Side-chain swaps in an antibody Fv against a YkgJ family cysteine cluster protein

A lysine on one of the target's helices stands out at this site, with both acidic and aromatic antibody side chains gathered around it in the starting model. The target is a YkgJ family cysteine cluster protein from Desulfobacteraceae, possibly just one domain of it. All structures and effects here come from a prediction model, and real binding may differ.

Target: MNMRSDIPWQMAEDWNQVLLSFKAVENKGKDKLTELFCIAKKIQKNYEIISEPMESLCACTCVNCEDICCMRATIWFDFKDLLYIYFATGKFPESQIKKITLKNQIKTCGCLTQKGCILSRTERPFVCTWYLCPTQKEYLKQYYPERLLAFEQTLLTIKGLRNQIEEEFICISF

Starting Fv: VH: QVQLVQSGAEVKKPGSSVKVSCKASGGDFLYYSYSWVRQAPGQGLEWMGGIFLLDGETNYAQKFQGRVTITADESTSTAYMELSSLRSEDTAVYYCARGYGSKGYLEFWGQGTLVTVSS VL: DIQMTQSPSSLSASVGDRVTITCRASQSLLFYLNWYQQKPGKAPKLLIYAADSLQSGVPSRFSGSGSGTDFTLTISSLQPEDFATYYCQQSNVDSSTFGQGTKVEIK

In silico complex, binder last:
Amino acid sequence: MNMRSDIPWQMAEDWNQVLLSFKAVENKGKDKLTELFCIAKKIQKNYEIISEPMESLCACTCVNCEDICCMRATIWFDFKDLLYIYFATGKFPESQIKKITLKNQIKTCGCLTQKGCILSRTERPFVCTWYLCPTQKEYLKQYYPERLLAFEQTLLTIKGLRNQIEEEFICISF
Amino acid sequence: QVQLVQSGAEVKKPGSSVKVSCKASGGDFLYYSYSWVRQAPGQGLEWMGGIFLLDGETNYAQKFQGRVTITADESTSTAYMELSSLRSEDTAVYYCARGYGSKGYLEFWGQGTLVTVSS
Amino acid sequence: DIQMTQSPSSLSASVGDRVTITCRASQSLLFYLNWYQQKPGKAPKLLIYAADSLQSGVPSRFSGSGSGTDFTLTISSLQPEDFATYYCQQSNVDSSTFGQGTKVEIK
Repeated sequence: MNMRSDIPWQMAEDWNQVLLSFKAVENKGKDKLTELFCIAKKIQKNYEIISEPMESLCACTCVNCEDICCMRATIWFDFKDLLYIYFATGKFPESQIKKITLKNQIKTCGCLTQKGCILSRTERPFVCTWYLCPTQKEYLKQYYPERLLAFEQTLLTIKGLRNQIEEEFICISF
Repeated sequence: QVQLVQSGAEVKKPGSSVKVSCKASGGDFLYYSYSWVRQAPGQGLEWMGGIFLLDGETNYAQKFQGRVTITADESTSTAYMELSSLRSEDTAVYYCARGYGSKGYLEFWGQGTLVTVSS
Repeated sequence: DIQMTQSPSSLSASVGDRVTITCRASQSLLFYLNWYQQKPGKAPKLLIYAADSLQSGVPSRFSGSGSGTDFTLTISSLQPEDFATYYCQQSNVDSSTFGQGTKVEIK
């Protein structure tokens, strides 16, 4: 997976547009927001389904890993992540606001601690759950092939819902 | 850590105006909304209005429309609330509070400013 | 402006009790409903935002539920430090309204 250093939400101007676009959609009235809320909650429930299996996988594969993915990549919330998190929780991720204010000073994920990620599984960028390293893929194929299939099916559902929430947001914007 | 520090207590006469300041530190000023909430002695919380700093849009509770003006100075990271035509029922503690984006939930609060209006 | 009604206006409970406070809005809020705790002489403290999301640093015994017009704050096992006044707040884009408050007294 190629992690991009030019993620479009790095600049203040990009954030200004994001904030103003969300405000504009919210100003269209609460009755038009119902579907956005419903889709966001469906995404959240699907993340809850895979949360324990994913944490178990990470406990078996990542705890002793010497080349932790979060330390090697710039991880950002994309627009679909922001739609999900905002309409499910009512706020934007503080880590993303801090990245903008610190202007590219952060080169690795700022959410990782000695005890793992500070974000709950349901509040992480999609890529943090979708990406399986070769070690994790081999582990699942060898020991838990049915779990791998279920995991992939749930991620496809989330991917579809992510497209749905973006389409709905765009429809309300025009 | 975000801190909101308000100006000190004031004693005012009926018919005058008061302007309370709220200086923000420890974070960005521009990307947040700032609300003013008052609490009369022994009473509940009353939202007066707020400002979203990115576009400067202000919103006021209907009760205060025409008497309250909320402004901000980005260069000093300070929000202001001015209440005119003061009456004795305006005696209250006035709080400023910060929220995310255009949302009105109030995560960080100032210490409060007591404004006493006495005849 | 949207009107907010809390129930009850006050209650007394023992340590360990389950406490429920309700909030009703005059029109649908979706998830734009927040809960605050206030102790005497102090500024309010955010507990729950977006109807059911727990603010960082708030104990897990606090929970929020509801949508539309009817919302509930629950304290699953009341502790001595939970003695306070609780407020709901609708956080619409262009206006906000607090409920009148619920005073929780510990017997």

H: and L: mark the antibody's heavy and light chains, each numbered sequentially, and residues without a prefix belong to the target. Each mutant is built on and compared with the parent, meaning the best design so far.

1. H:Asp28Ser with H:Ser102Leu. Predicted outcome: a gain of affinity. In CDR-H3, H:Ser102 touches Lys23 and hydrogen bonds to Glu26, while leucine gives up that bond to lie against Phe22, Lys23 and Tyr86. In CDR-H1, H:Asp28 rests on Thr101, whereas serine only grazes Ile97 and Thr101. L:Asn92 also eases off Lys30. Covering the aromatic patch is a plausible source of the gain, though neither swap is tested alone. Both go into the parent.

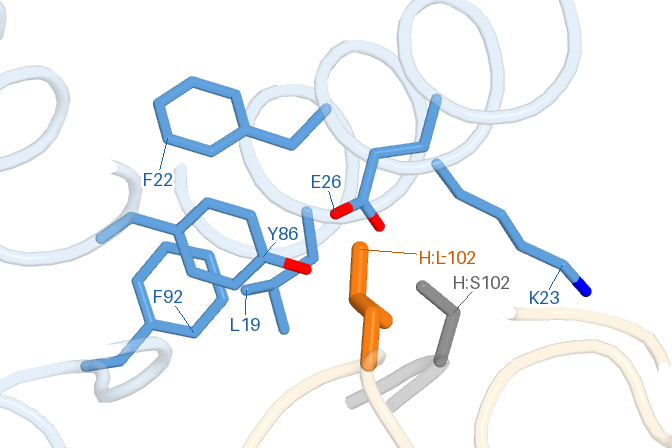
H:Ser102Leu near Phe22, Lys23, Glu26 and Tyr86, with the old side chain gray, the new one orange and target residues blue. These views use one predicted model apiece and draw its polar contacts as dashes; some don't hold up in repeat predictions, and the text doesn't count them.

2. Checked H:Tyr32Lys in silico; it looks like a downgrade. This CDR-H1 tyrosine hydrogen bonds to Glu94 and leans on Ile97. Lysine makes a salt bridge to Glu94 but leaves Ile97, which suggests that an exposed charge pair cannot replace a ring offering both polar and nonpolar contact. The parent stays.

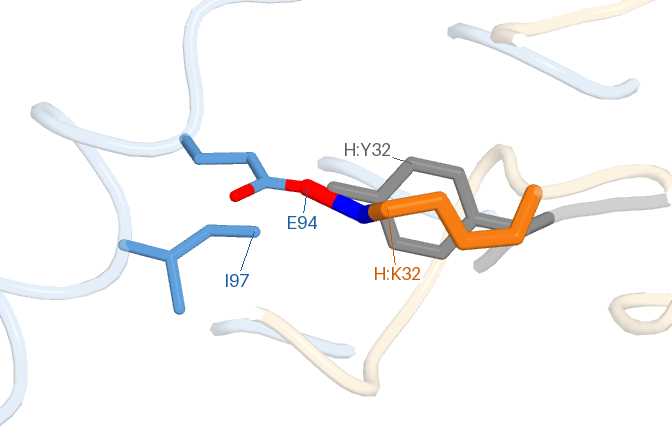
H:Tyr32Lys beside Glu94 and Ile97.

3. H:Tyr31Glu with L:Tyr32Leu is predicted to destabilize the complex severely. In the parent, H:Tyr31 covers Trp15, Asn16 and Leu19 and hydrogen bonds to Asn16, while L:Tyr32 in CDR-L1 bonds to Glu26 and touches Phe37. The mutant cannot be placed reliably, so its contacts are unknown. A carboxylate should suit the greasy Trp15 patch poorly, and leucine cannot bond to Glu26, so either swap could be responsible. Neither is kept.

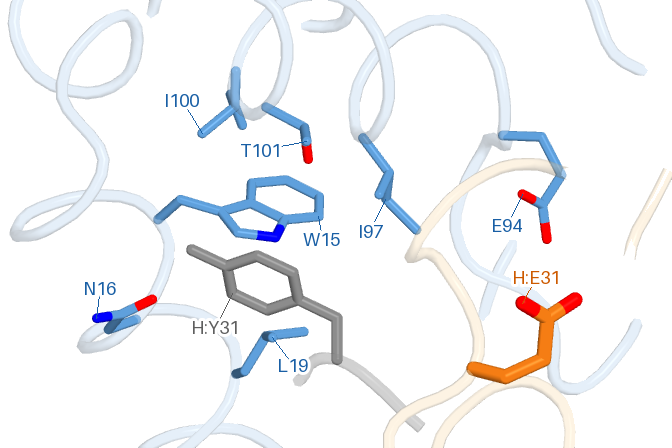
H:Tyr31Glu laid onto the parent's pose, near Trp15, Asn16 and Leu19.

4. For L:Tyr49Glu, binding probably persists about unchanged. This framework tyrosine lies along Thr89 and Lys91 and hydrogen bonds to Lys91. Glutamate finds no lasting partner, and the antibody shifts. H:Phe29 now reaches Trp15, Phe92 and Ile97, while H:Tyr31 loses Trp15 and its bond to Asn16, and H:Tyr32 loses its bond to Glu94. The new nonpolar contacts may offset those losses. The parent stays.

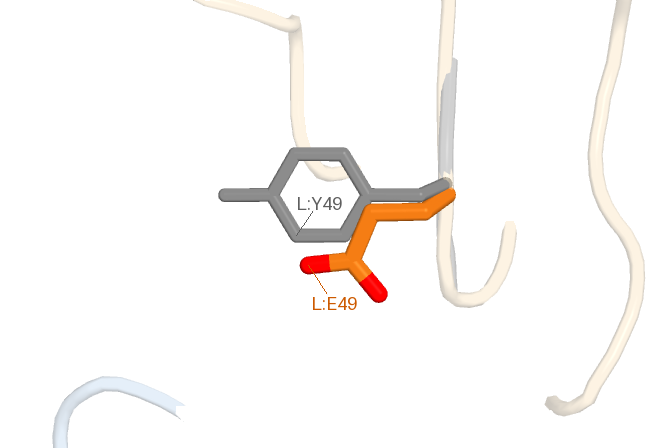
L:Tyr49Glu with the old binder laid onto the new pose, and no target residue close enough to draw.

5. H:Tyr32His with H:Leu54Thr. Predicted outcome: a large loss of affinity. H:Tyr32 normally spans Glu94 and Ile97, and H:Leu54 in CDR-H2 sits against Asn16, Leu19 and Leu20. The model finds no convincing arrangement for the mutant. Both replacements are smaller and more polar, so poorer coverage of nonpolar surface is a reasonable guess, but their shares cannot be separated. Both are dropped.

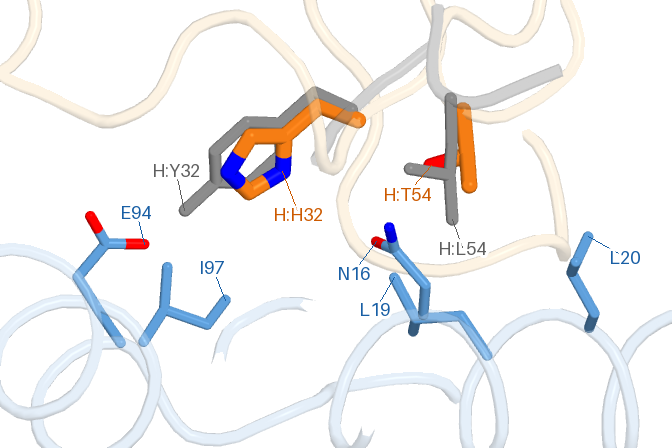
H:Leu54Thr and H:Tyr32His with Asn16, Leu19, Leu20, Glu94 and Ile97.

6. Checked H:Ser28Leu with H:Tyr31Ala in silico; it looks like a major downgrade. Leucine settles onto Ile97 and Thr101, which serine only brushes, but alanine holds none of the tyrosine's contacts with Trp15, Asn16 and Leu19. CDR-H3 adjusts too: H:Tyr100 gains Ile97, and H:Lys103 trades Tyr86 and Gly90 for Glu26. Removal of H:Tyr31 is the likelier cause, in line with mutant 3, although it is never changed alone. The parent stays.

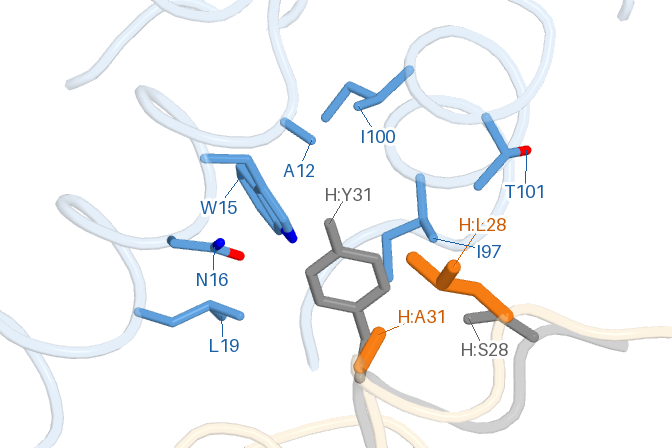
H:Tyr31Ala and H:Ser28Leu near Trp15, Asn16, Leu19, Ile97 and Thr101.

7. H:Leu102Met should leave the complex about as stable as before. Methionine covers Phe22, Lys23 and Tyr86 just as leucine does, and its backbone adds a hydrogen bond to Tyr86 with no evident benefit. Either medium-sized hydrophobic side chain seems adequate here. Leucine stays.

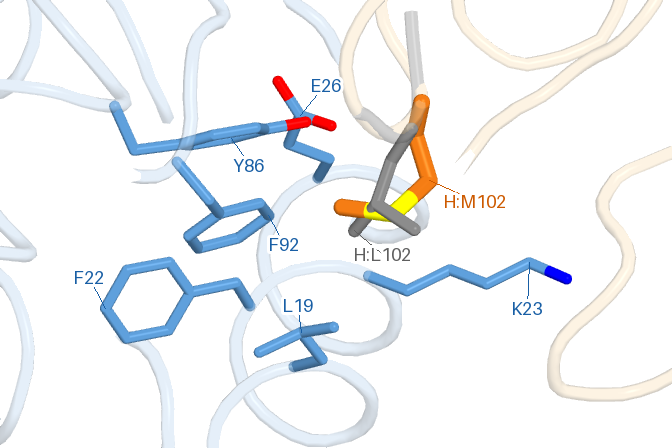
H:Leu102Met near Phe22, Lys23 and Tyr86.

8. With H:Asp55Glu and L:Asn92Leu, binding probably deteriorates sharply. H:Asp55 touches Leu20 and forms a salt bridge with Lys23, while L:Asn92 in CDR-L3 just skims Lys30. The mutant has no dependable pose. Glutamate's extra methylene could misplace the charge, or leucine could sit badly beside Lys30, but the contacts don't explain a drop this large. Neither swap is kept.

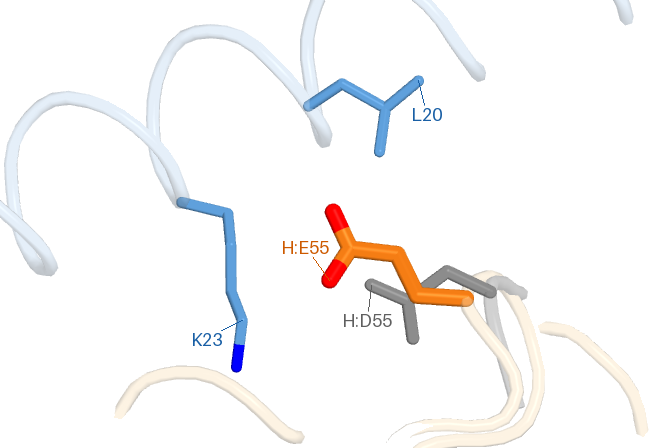
H:Asp55Glu beside Leu20 and Lys23.

9. H:Leu54Phe with H:Lys103Asn. Predicted outcome: a steep loss of affinity. The parent has H:Leu54 against Asn16, Leu19 and Leu20, and H:Lys103 stretched along Phe37, Tyr86 and Gly90. The mutant's placement is too uncertain to read. Asparagine lacks both lysine's reach and its positive charge near Glu26, which may matter, but this pair alone cannot assign the blame. The parent stays.

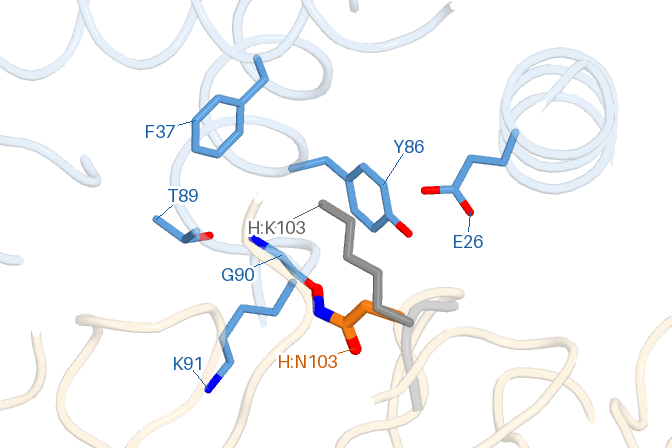
H:Lys103Asn near Glu26, Phe37, Tyr86 and Gly90.

10. Checked H:Gly101Tyr with L:Leu30Asp in silico; it looks like a wash. Glycine hardly reaches Phe92, whereas tyrosine meets Lys23 and Glu26 and hydrogen bonds to Asn27. L:Leu30 covers Lys30, Leu33, Thr34 and Phe37, but aspartate keeps only Thr34, now with a hydrogen bond. The pose moves: H:Leu102 leaves Phe22 and Lys23, and H:Lys103 leaves Tyr86, while H:Phe52 gains Leu19, H:Tyr100 gains Gly90 and L:Ser53 bonds to Lys41. Gains and losses apparently cancel, and the parent stays.

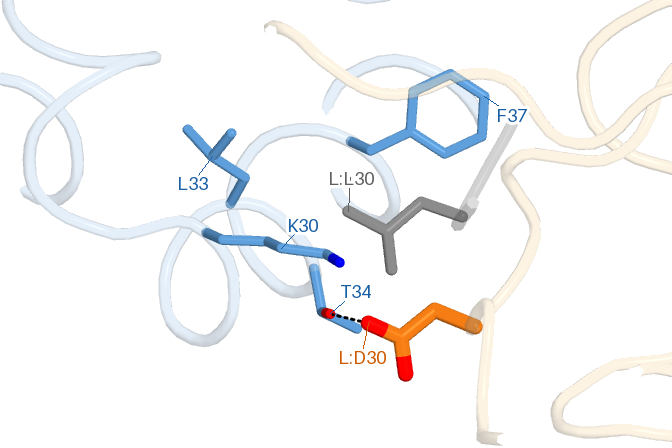
L:Leu30Asp near Lys30, Leu33, Thr34 and Phe37.

11. H:Phe52Gln with H:Tyr105Asp is expected to destabilize the complex badly. H:Phe52 lies against Lys23, and H:Tyr105 against the loop at Gly90 and Lys91. No trustworthy pose emerges without them. Aromatic faces suit a lysine's long hydrocarbon stem and the exposed backbone at a glycine, so losing either ring could explain the result. Both swaps are dropped.

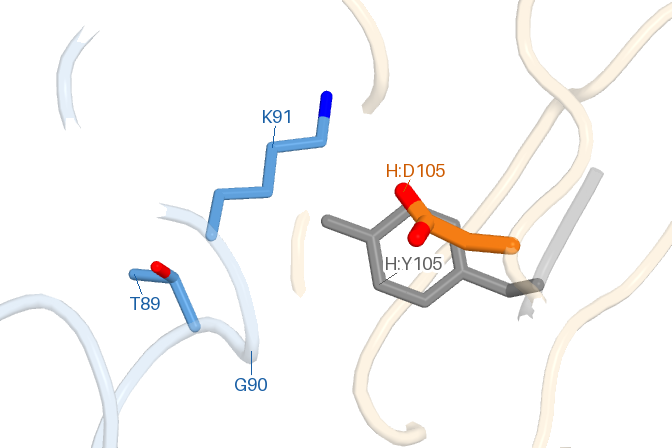
H:Tyr105Asp beside Thr89, Gly90 and Lys91.

12. For L:Ser53Asn, binding probably improves. This CDR-L2 serine sits at the fringe of Lys41 and Ala88. Asparagine hydrogen bonds to Gln44 and to the backbone of Ala88, while H:Lys103 slips off Gly90. As the only swap it earns the credit, most likely because the longer amide reaches partners that serine cannot. It joins the parent.

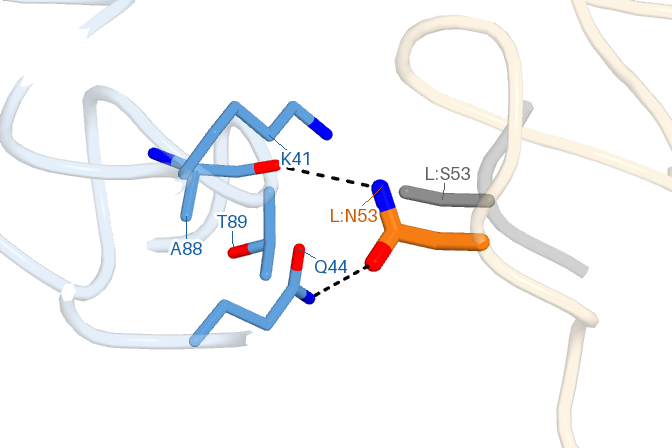
L:Ser53Asn near Lys41, Gln44 and Ala88.

13. H:Gly101Phe with L:Tyr32Arg. Predicted outcome: a gain of affinity. Phenylalanine fills space that glycine leaves open among Phe22, Lys23, Tyr86 and Phe92, displacing H:Leu102 from Phe22 and Lys23. Arginine turns the tyrosine's hydrogen bond with Glu26 into a salt bridge, keeps Phe37 and adds a bond to Tyr86. H:Tyr100 also gains contact with Phe92, including a bond to its backbone, and H:Glu57 closes in on Lys23. Both swaps look chemically well matched, so the credit cannot be divided. Both are carried forward.

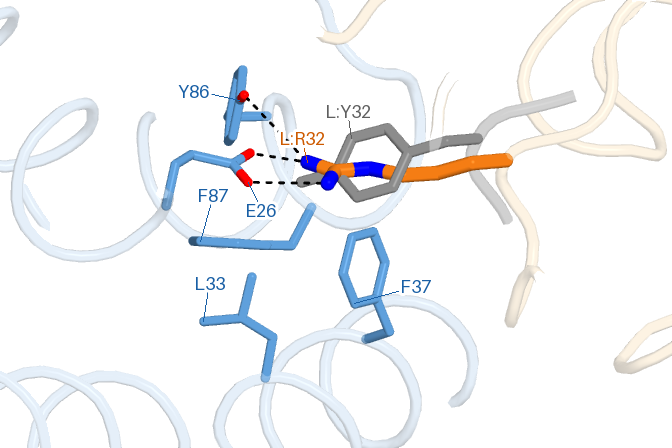
L:Tyr32Arg near Glu26, Phe37 and Tyr86.

14. Checked H:Glu57Thr with L:Asn92Asp in silico; it comes out roughly even. Threonine still touches Lys23, with a hydrogen bond in place of glutamate's salt bridge. Aspartate turns a plain contact with Lys30 into a salt bridge. The two may offset each other, or both may matter little. The parent stays.

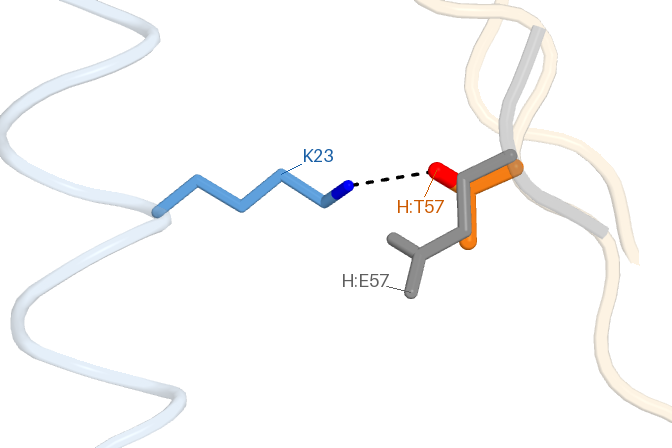
H:Glu57Thr beside Lys23.

15. H:Leu54Phe with L:Asn92Asp is predicted to leave the complex about as stable as the parent's. Phenylalanine keeps leucine's contacts with Asn16, Leu19 and Leu20, and aspartate again pairs with Lys30. H:Phe101 gains Leu19, while H:Glu57 lies less closely against Lys23. The ring is tolerated here, which casts suspicion on H:Lys103Asn in mutant 9, though the backgrounds differ. Neither swap is kept.

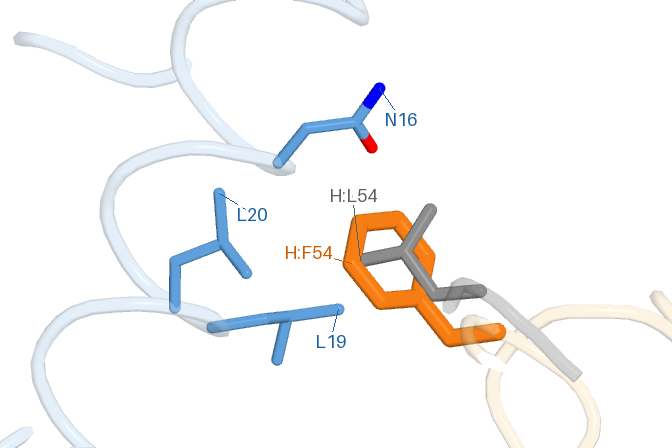
H:Leu54Phe against Asn16, Leu19 and Leu20.

The best design overall is mutant 13, which carries H:Asp28Ser, H:Gly101Phe, H:Ser102Leu, L:Tyr32Arg and L:Ser53Asn. It is predicted to bind far better than the starting Fv, with a confidently modelled interface.

Final Fv: VH: QVQLVQSGAEVKKPGSSVKVSCKASGGSFLYYSYSWVRQAPGQGLEWMGGIFLLDGETNYAQKFQGRVTITADESTSTAYMELSSLRSEDTAVYYCARGYFLKGYLEFWGQGTLVTVSS VL: DIQMTQSPSSLSASVGDRVTITCRASQSLLFRLNWYQQKPGKAPKLLIYAADNLQSGVPSRFSGSGSGTDFTLTISSLQPEDFATYYCQQSNVDSSTFGQGTKVEIK

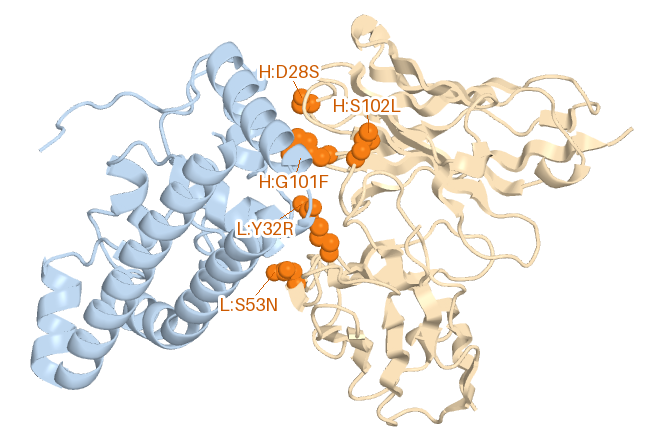
The final complex, with the target pale blue, the binder pale orange and the side chains that differ from the start as orange spheres.

For this target, the predictions favor large nonpolar or aromatic side chains over its greasy patches. That means tyrosine at H:31 against Trp15, Asn16 and Leu19, tyrosine at H:32 across Glu94 and Ile97, and leucine or phenylalanine at H:54 over Leu19 and Leu20. The patch at Phe22 and Tyr86 suits a hydrophobic group from CDR-H3, first supplied by H:Leu102 and finally by H:Phe101.

Around these, the favored designs match the polar groups. Lys23 has H:Asp55 for its charge and H:Phe52 alongside, Glu26 has L:Arg32, and L:Asn53 bridges Gln44 and the Ala88 backbone. H:Lys103 and H:Tyr105 seem worth keeping, though that evidence comes only from paired swaps.

The predictions argue against putting small or charged residues in place of the CDR-H1 tyrosines, or stripping rings and hydrophobic bulk from the contact loops. They also give little reason to chase salt bridges for their own sake: the one from H:Lys32 to Glu94 comes with a predicted loss, and the one from L:Asp92 to Lys30 brings no net gain in either pairing.